# Recognizing a loop tyrosine on a Bacillus protein

A tyrosine on a loop, flanked by helices bearing both charged and nonpolar side chains, marks this site on the group-specific protein of the Bacillus cereus group. Its intended partner is a helical minibinder of 93 residues.

Target sequence: MLTQDQNITELKKQMNNIIQTLEKENQVKGKRMIDDIIKRYKSAVTILETKEHTSLSRVDFKIFGGVRAYLDCSSDYDNPVLGEMHKVEQSLQSILNESK

Starting binder: SGRVARLVYNILVYAGDGEVPPSKIEQVYDHLKNGEADKALDILEDLSYELDPDTVDHLLRYIIRVLEADPRFRDLAEKLKKVREAFLRRVAQ

The predicted pose of the binder on its target:
């Protein structure tokens, strides 16, 4: 767990960057699904800030599947945020696997 | 044609959830760039048998949308729709 502190700190930074990017995008688009994705990311940041890292569980986090949710509601298939969301989902899963 | 290949590459990487072998992603990308539509189709059809069904469903829907939007790829899109129809029949059993 001590080796994970830097990974969790970086993960939170990446999640906040995704939130900011999606908020800017959705000021123009106004899509409910993008707002839902933003809420999932905000919830994930709060959990990482408040819950004991040894107690983290996959069921705590709803950001998994976020790339597919975005692609279901948007035709912006070359948006750089896709790569950032994908990377965050992989990083979170890796952290959760080590917490088992 | 390069843009379509890039969009399909992005779909395979980011919506494939780590299931699509990188070598197959590169092969599909290269075939689409080189106008080798039937070879790209063969790889995508093989993936429809090999990957998790939820992943196949998402990938095929997104790739078909990209291909349909470009007149140069309309024939490939129609062939891929038939692959998707066959996939859906297999999972309905």

Helices 1 and 4 of the binder meet the target on and around that residue, Tyr77. Each trial mutates the current lead, meaning the best design so far, and is compared with it. All structures are models, and every effect on binding is a computed estimate that no experiment has tested.

## 1. N10Y

Asn10, on binder helix 1, hydrogen-bonds to the backbone of target Tyr77. With tyrosine in its place, computed binding goes down sharply, and the binder cannot be placed with confidence. The ring is probably too bulky for a spot where a short amide reaches the target's main chain.

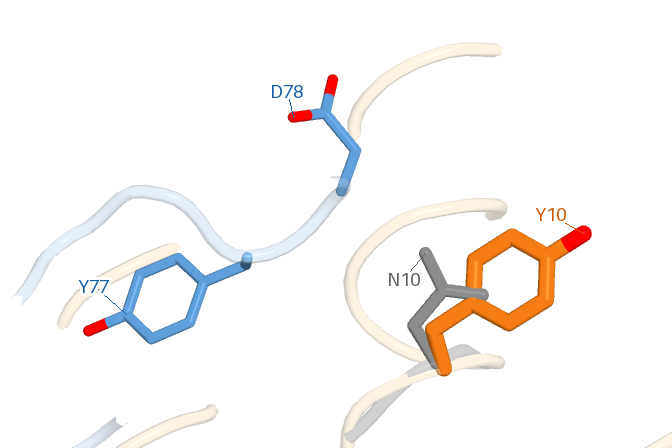
N10Y overlaid on the earlier pose, with the old side chain gray, the new one orange, and target Tyr77 and Asp78 blue. Dashes in these pictures mark polar contacts in a single prediction; the text follows the consensus of the predictions, so the two can differ.

## 2. I11V

This mutation trims one carbon from Ile11, a helix 1 residue resting against target Tyr77. The variant ranks about level with the current lead and is not kept. Valine still meets the ring, and binder Tyr62 now touches it too, so the missing carbon seems dispensable.

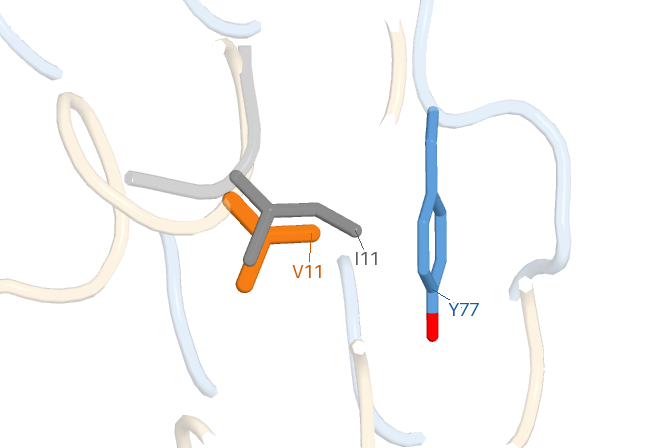
I11V beside target Tyr77.

## 3. Y62I+R65P+V66A

Three residues change on binder helix 4. Tyr62 lies against target Leu71 and Asp72, hydrogen-bonding to Asp72 and the Arg68 backbone. Arg65 bonds to the Leu71 backbone and to Tyr77, which Val66 also touches.

The variant ranks far lower and has no reliable binding geometry. Lost hydrogen bonds and a proline within a helix are both plausible causes, though the mutations cannot be judged separately.

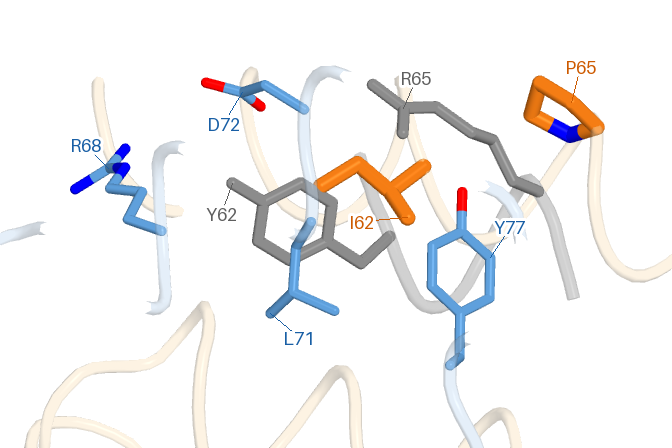
Y62I and R65P with target Arg68, Leu71, Asp72 and Tyr77.

## 4. A15S

Serine adds a hydroxyl to binder Ala15, whose backbone hydrogen-bonds to target Arg68. The modelled interaction gets weaker, and the arrangement of the partners becomes uncertain. The contacts do not explain this, since serine offers the same backbone, but its lower helix propensity may contribute.

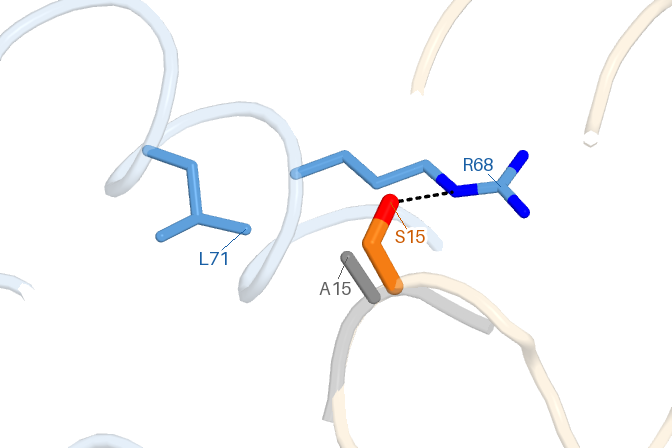
A15S near target Arg68 and Leu71.

## 5. Y62R

Arginine replaces binder Tyr62, which spans target Arg68, Leu71 and Asp72. This variant is predicted to bind much more weakly, and no dependable complex emerges. Although arginine could pair with Asp72, it would also bring positive charge close to Arg68, which may make a neutral side chain the better fit.

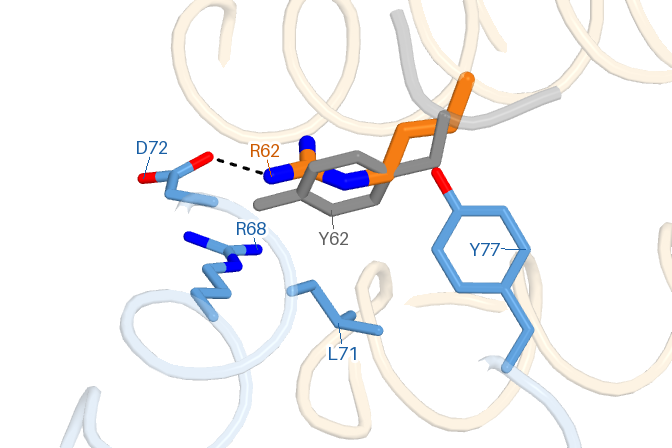
Y62R among target Arg68, Leu71, Asp72 and Tyr77.

## 6. R61E

The charge is reversed at Arg61, a helix 4 residue that forms a salt bridge with target Asp72. The result is inferior by the score. Glu61 now sits close to Asp72, and binder Ile11 loses its contact with Tyr77. Exchanging attraction for repulsion is the likely cost.

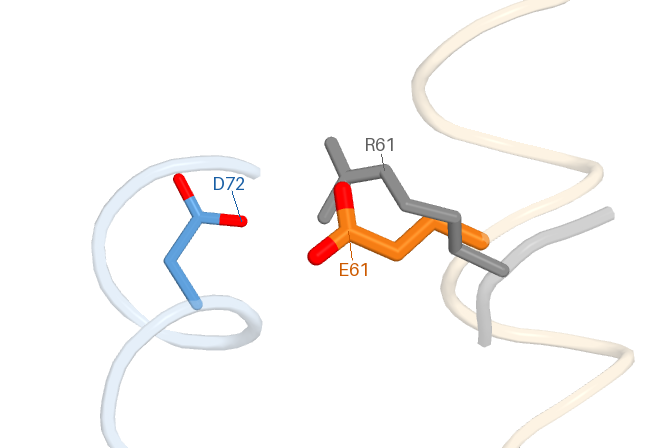
R61E opposite target Asp72.

## 7. R6E+Y62Q+I63V

Binder Arg6 and Ile63 have no consistent target contact, whereas Tyr62 engages target Arg68, Leu71 and Asp72. When all three change, computed binding goes down.

Gln62 nestles against Leu71 and Tyr77 and hydrogen-bonds to Asp72, Tyr77 and the Leu71 backbone. Glu6 and Val63 find no regular partner. These contacts offer no clear reason for the decline.

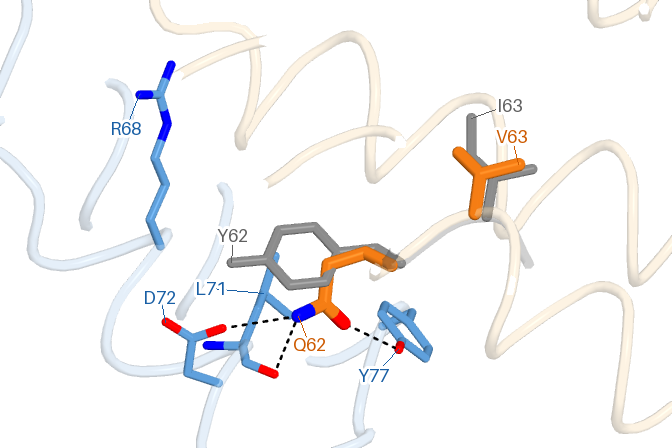
Y62Q and I63V with target Arg68, Leu71, Asp72 and Tyr77.

## 8. H58Q

His58, on binder helix 4, leans against target Arg68. Substituting glutamine gives a design that ranks lower and lacks a well-defined position on the target. A flat imidazole ring may support the arginine in a way that a flexible amide cannot.

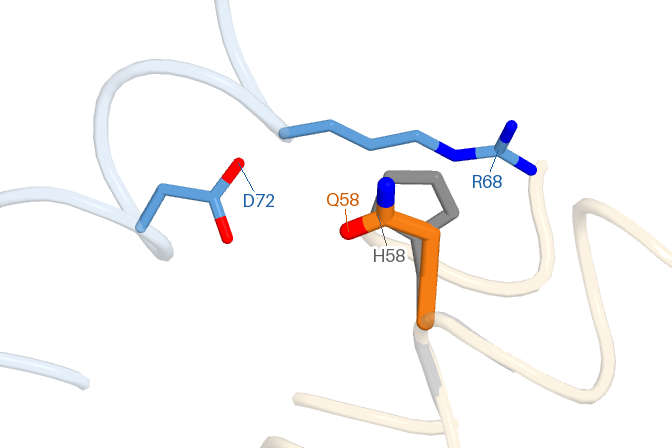
H58Q next to target Arg68 and Asp72.

## 9. Y62Q

Glutamine replaces binder Tyr62, the partner of target Arg68, Leu71 and Asp72, this time with no other mutation. The modelled interaction gets stronger, and the variant becomes the current lead.

Gln62 gives up the bond to the Arg68 backbone but bonds to the Leu71 backbone, Asp72 and Tyr77, while touching Leu71 and Tyr77. A neutral amide, both donor and acceptor, appears to suit this polar cluster. The setback in trial 7 therefore points to R6E, I63V or both.

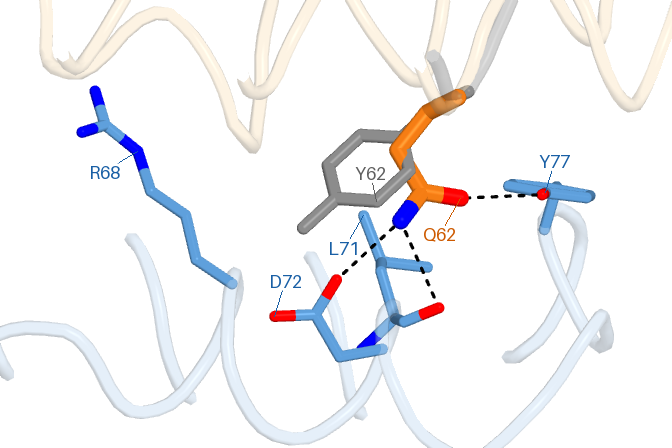
Y62Q facing target Arg68, Leu71, Asp72 and Tyr77.

## 10. G16A+R61H+R65Y

In the current lead, Gly16 grazes target Arg68, Arg61 pairs with Asp72, and Arg65 hydrogen-bonds to Ser75 and the Leu71 backbone. The triple mutant is far inferior by the score, and its placement is unresolved. Removing two interface arginines is a likely reason, although an effect of Ala16 cannot be excluded.

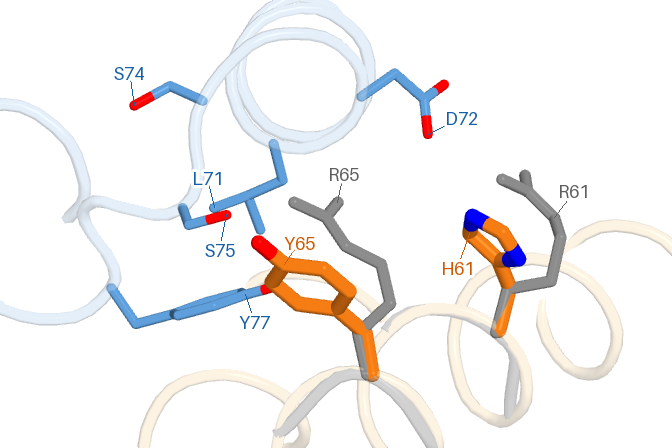
R65Y and R61H overlaid on the earlier pose, with target Leu71, Asp72, Ser74, Ser75 and Tyr77.

## 11. H58R

Binder His58, which rests on target Arg68, becomes an arginine itself. Computed binding goes down steeply, leaving no trustworthy model of the contacts. As with glutamine, the ring is lost, and repulsion between neighbouring positive charges probably adds to the penalty.

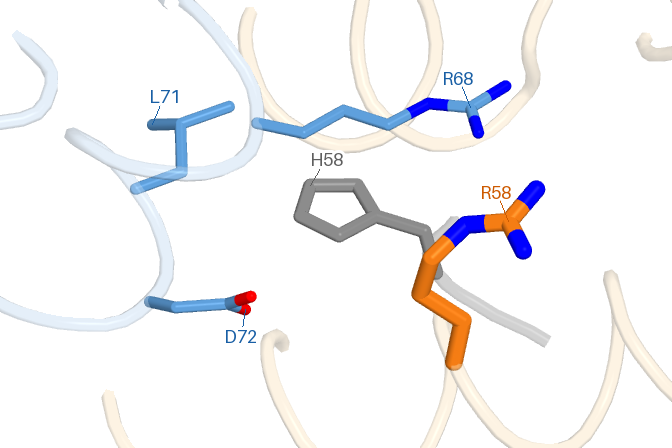
H58R alongside target Arg68, Leu71 and Asp72.

## 12. N10E

Glutamate takes the place of binder Asn10, the hydrogen-bond partner of the target's Tyr77 backbone. The design ranks much lower, with no convincing bound arrangement. Glutamate is longer, lacks the amide's donor group and would bring negative charge near target Asp78. Together with trial 1, this suggests a preference for a small, neutral, polar residue.

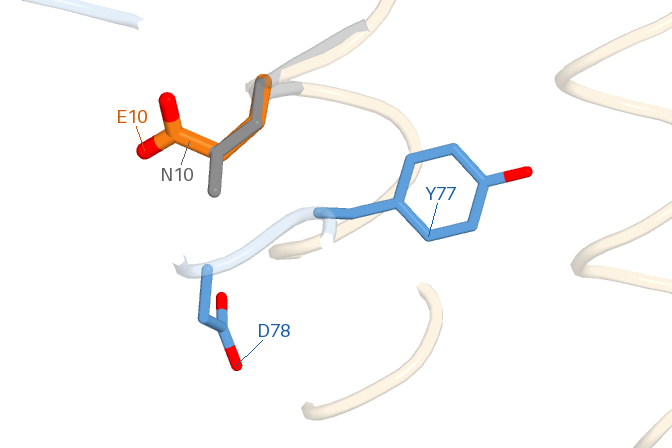
N10E overlaid on the earlier pose, near target Tyr77 and Asp78.

## 13. I11L+A15L+D17T

Binder Ile11 touches target Tyr77, the Ala15 backbone bonds to Arg68, and loop residue Asp17 lies near the similarly charged Glu89. With all three mutated, the binder is predicted to bind more weakly.

Thr17 removes the like-charge pairing, Leu15 presses against Arg68 and Leu71, and binder His58 gains a bond to Asp72. However, Leu11 only brushes Leu71 and Tyr77, while binder Asn10 loses its bond to Tyr77 and Thr55 its hold on Arg68. The new side chains may shift the interface, with no single mutation identifiable as the cause.

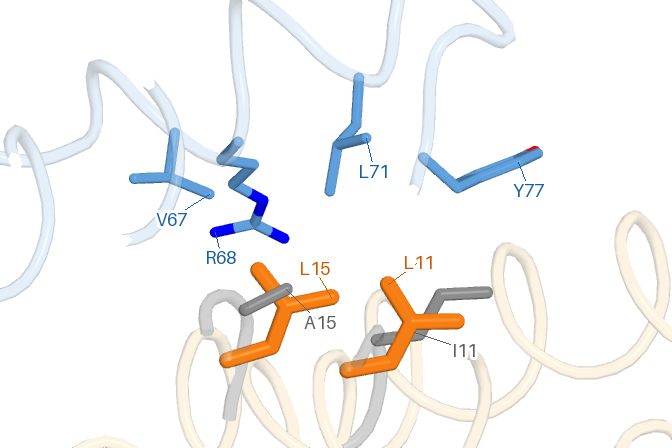
A15L and I11L with target Val67, Arg68, Leu71 and Tyr77.

## 14. R65M

Methionine replaces binder Arg65, which hydrogen-bonds to target Ser75 and the Leu71 backbone. The modelled interaction gets far weaker, and where the binder sits is left in doubt. Methionine keeps much of the length but cannot donate those bonds, which suggests that the guanidinium group is what matters.

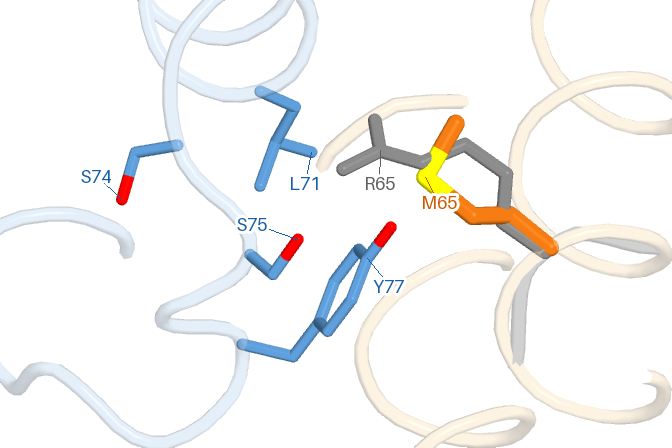
R65M overlaid on the earlier pose, with target Leu71, Ser74, Ser75 and Tyr77.

## 15. L7F

Leu7, on binder helix 1, lies against target Tyr77. With phenylalanine there, computed binding goes up, and L7F joins Y62Q in the current lead.

Phe7 covers both Tyr77 and Asp78, and binder Arg6 now also meets Asp78. Binder Arg3 loses its salt bridge to Asp78, and Gln62 no longer rests against Tyr77. The broader aromatic face seems to fit the loop well enough to outweigh these losses.

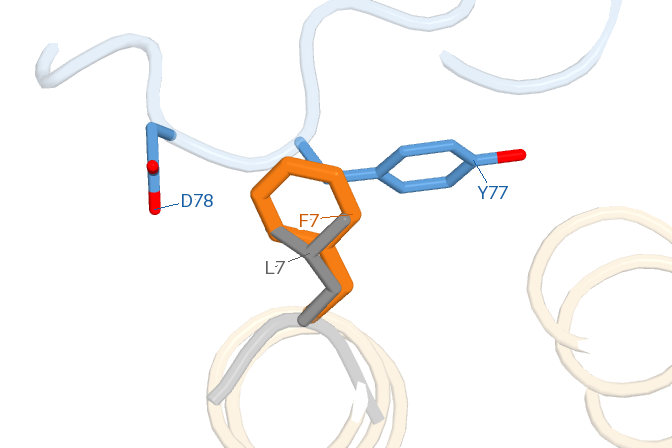
L7F beside target Tyr77 and Asp78.

## 16. V13Y+Q62Y+F73Y

Three binder positions become tyrosine. Val13 skims target His86, and loop residue Phe73 has no lasting target contact. Gln62 touches Leu71 and bonds to its backbone, to Asp72 and to Tyr77. The combination is predicted to bind more tightly and becomes the current lead.

The restored Tyr62 lies across Arg68, Leu71 and Asp72, bonding again to Asp72 and the Arg68 backbone. Tyr13 only skims His86, and Tyr73 has no steady partner. Because glutamine outranks tyrosine in trial 9, the gain cannot simply be assigned to position 62. Phe7 may have altered the preference there, or the other tyrosines may help indirectly.

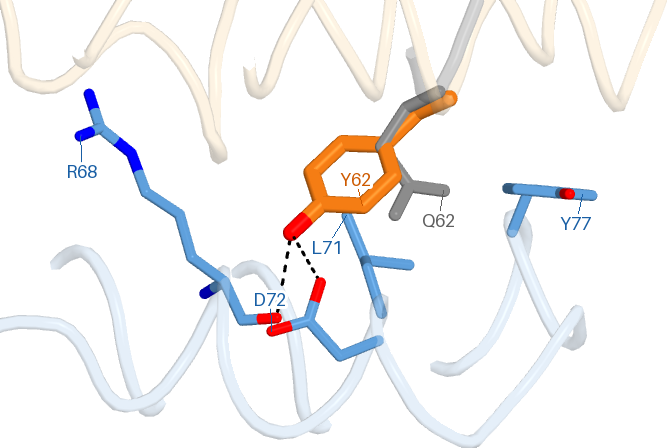
Q62Y among target Arg68, Leu71, Asp72 and Tyr77.

## 17. R84Y

Arg84, on binder helix 5, makes no persistent contact with the target. Changing it to tyrosine leaves computed binding essentially unchanged, and the current lead stays. Tyr84 is equally uninvolved, as expected for a position away from the interface.

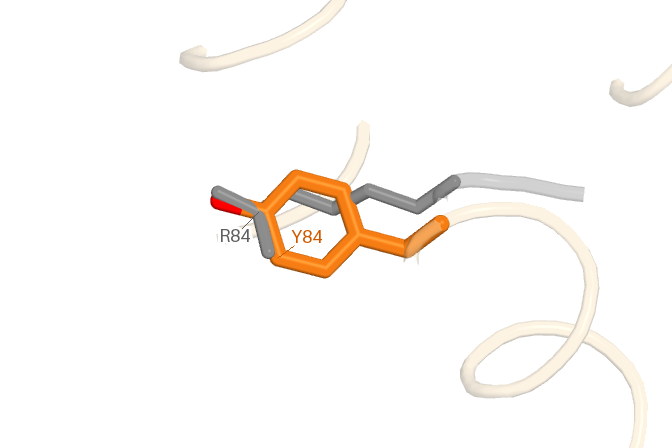
R84Y, with no target residue near enough to be drawn.

## 18. Y14S

Serine replaces binder Tyr14, which lies over target Leu82, Gly83 and His86. The two designs are comparable by the score, so the mutation is not carried forward. Ser14 reaches only Leu82, but binder Tyr13 now settles against His86 and may compensate for the missing ring.

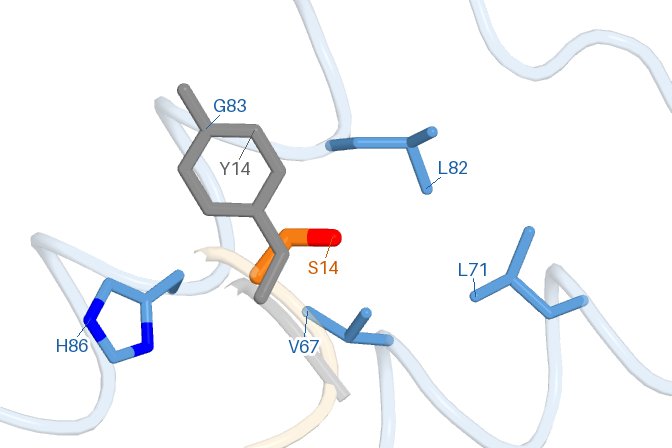
Y14S with target Val67, Leu71, Leu82, Gly83 and His86.

## What the target wants from a binder

The best design is that of trial 16, which ranks far higher than the start. With position 62 back to tyrosine, its net mutations are L7F+V13Y+F73Y, and its interface is modelled with confidence.

Final binder: SGRVARFVYNILYYAGDGEVPPSKIEQVYDHLKNGEADKALDILEDLSYELDPDTVDHLLRYIIRVLEADPRYRDLAEKLKKVREAFLRRVAQ

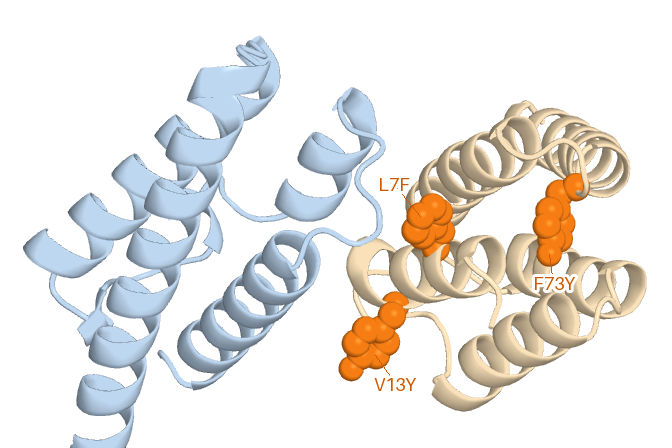
The final complex, with the target pale blue, the binder pale orange, and side chains that differ from the start as orange spheres.

At the target's Tyr77 and Asp78, the predictions favor nonpolar cover combined with a precise hydrogen bond. The binder supplies these through an aromatic ring at position 7, isoleucine or valine at 11, and the short amide of Asn10, which in the final model bonds to both the Tyr77 backbone and Asp78. Binder Val66 adds cover and Arg6 forms a salt bridge with Asp78, though neither is tested alone.

Along the target helix bearing Arg68, Leu71 and Asp72, the predictions favor the binder's His58 ring against Arg68, a positive Arg61 opposite Asp72, and Arg65 as a donor to the target backbone. Position 62 suits a neutral side chain that can both pack and hydrogen-bond, either tyrosine or glutamine. Alanine remains the best residue tried at 15. Position 84 tolerates the one change tested, as does position 14 when Tyr13 is present.

The changes to avoid, on these predictions, are a bulky or acidic residue at binder position 10, arginine at 58 or 62, negative charge at 61, and loss of the hydrogen-bonding arginine at 65.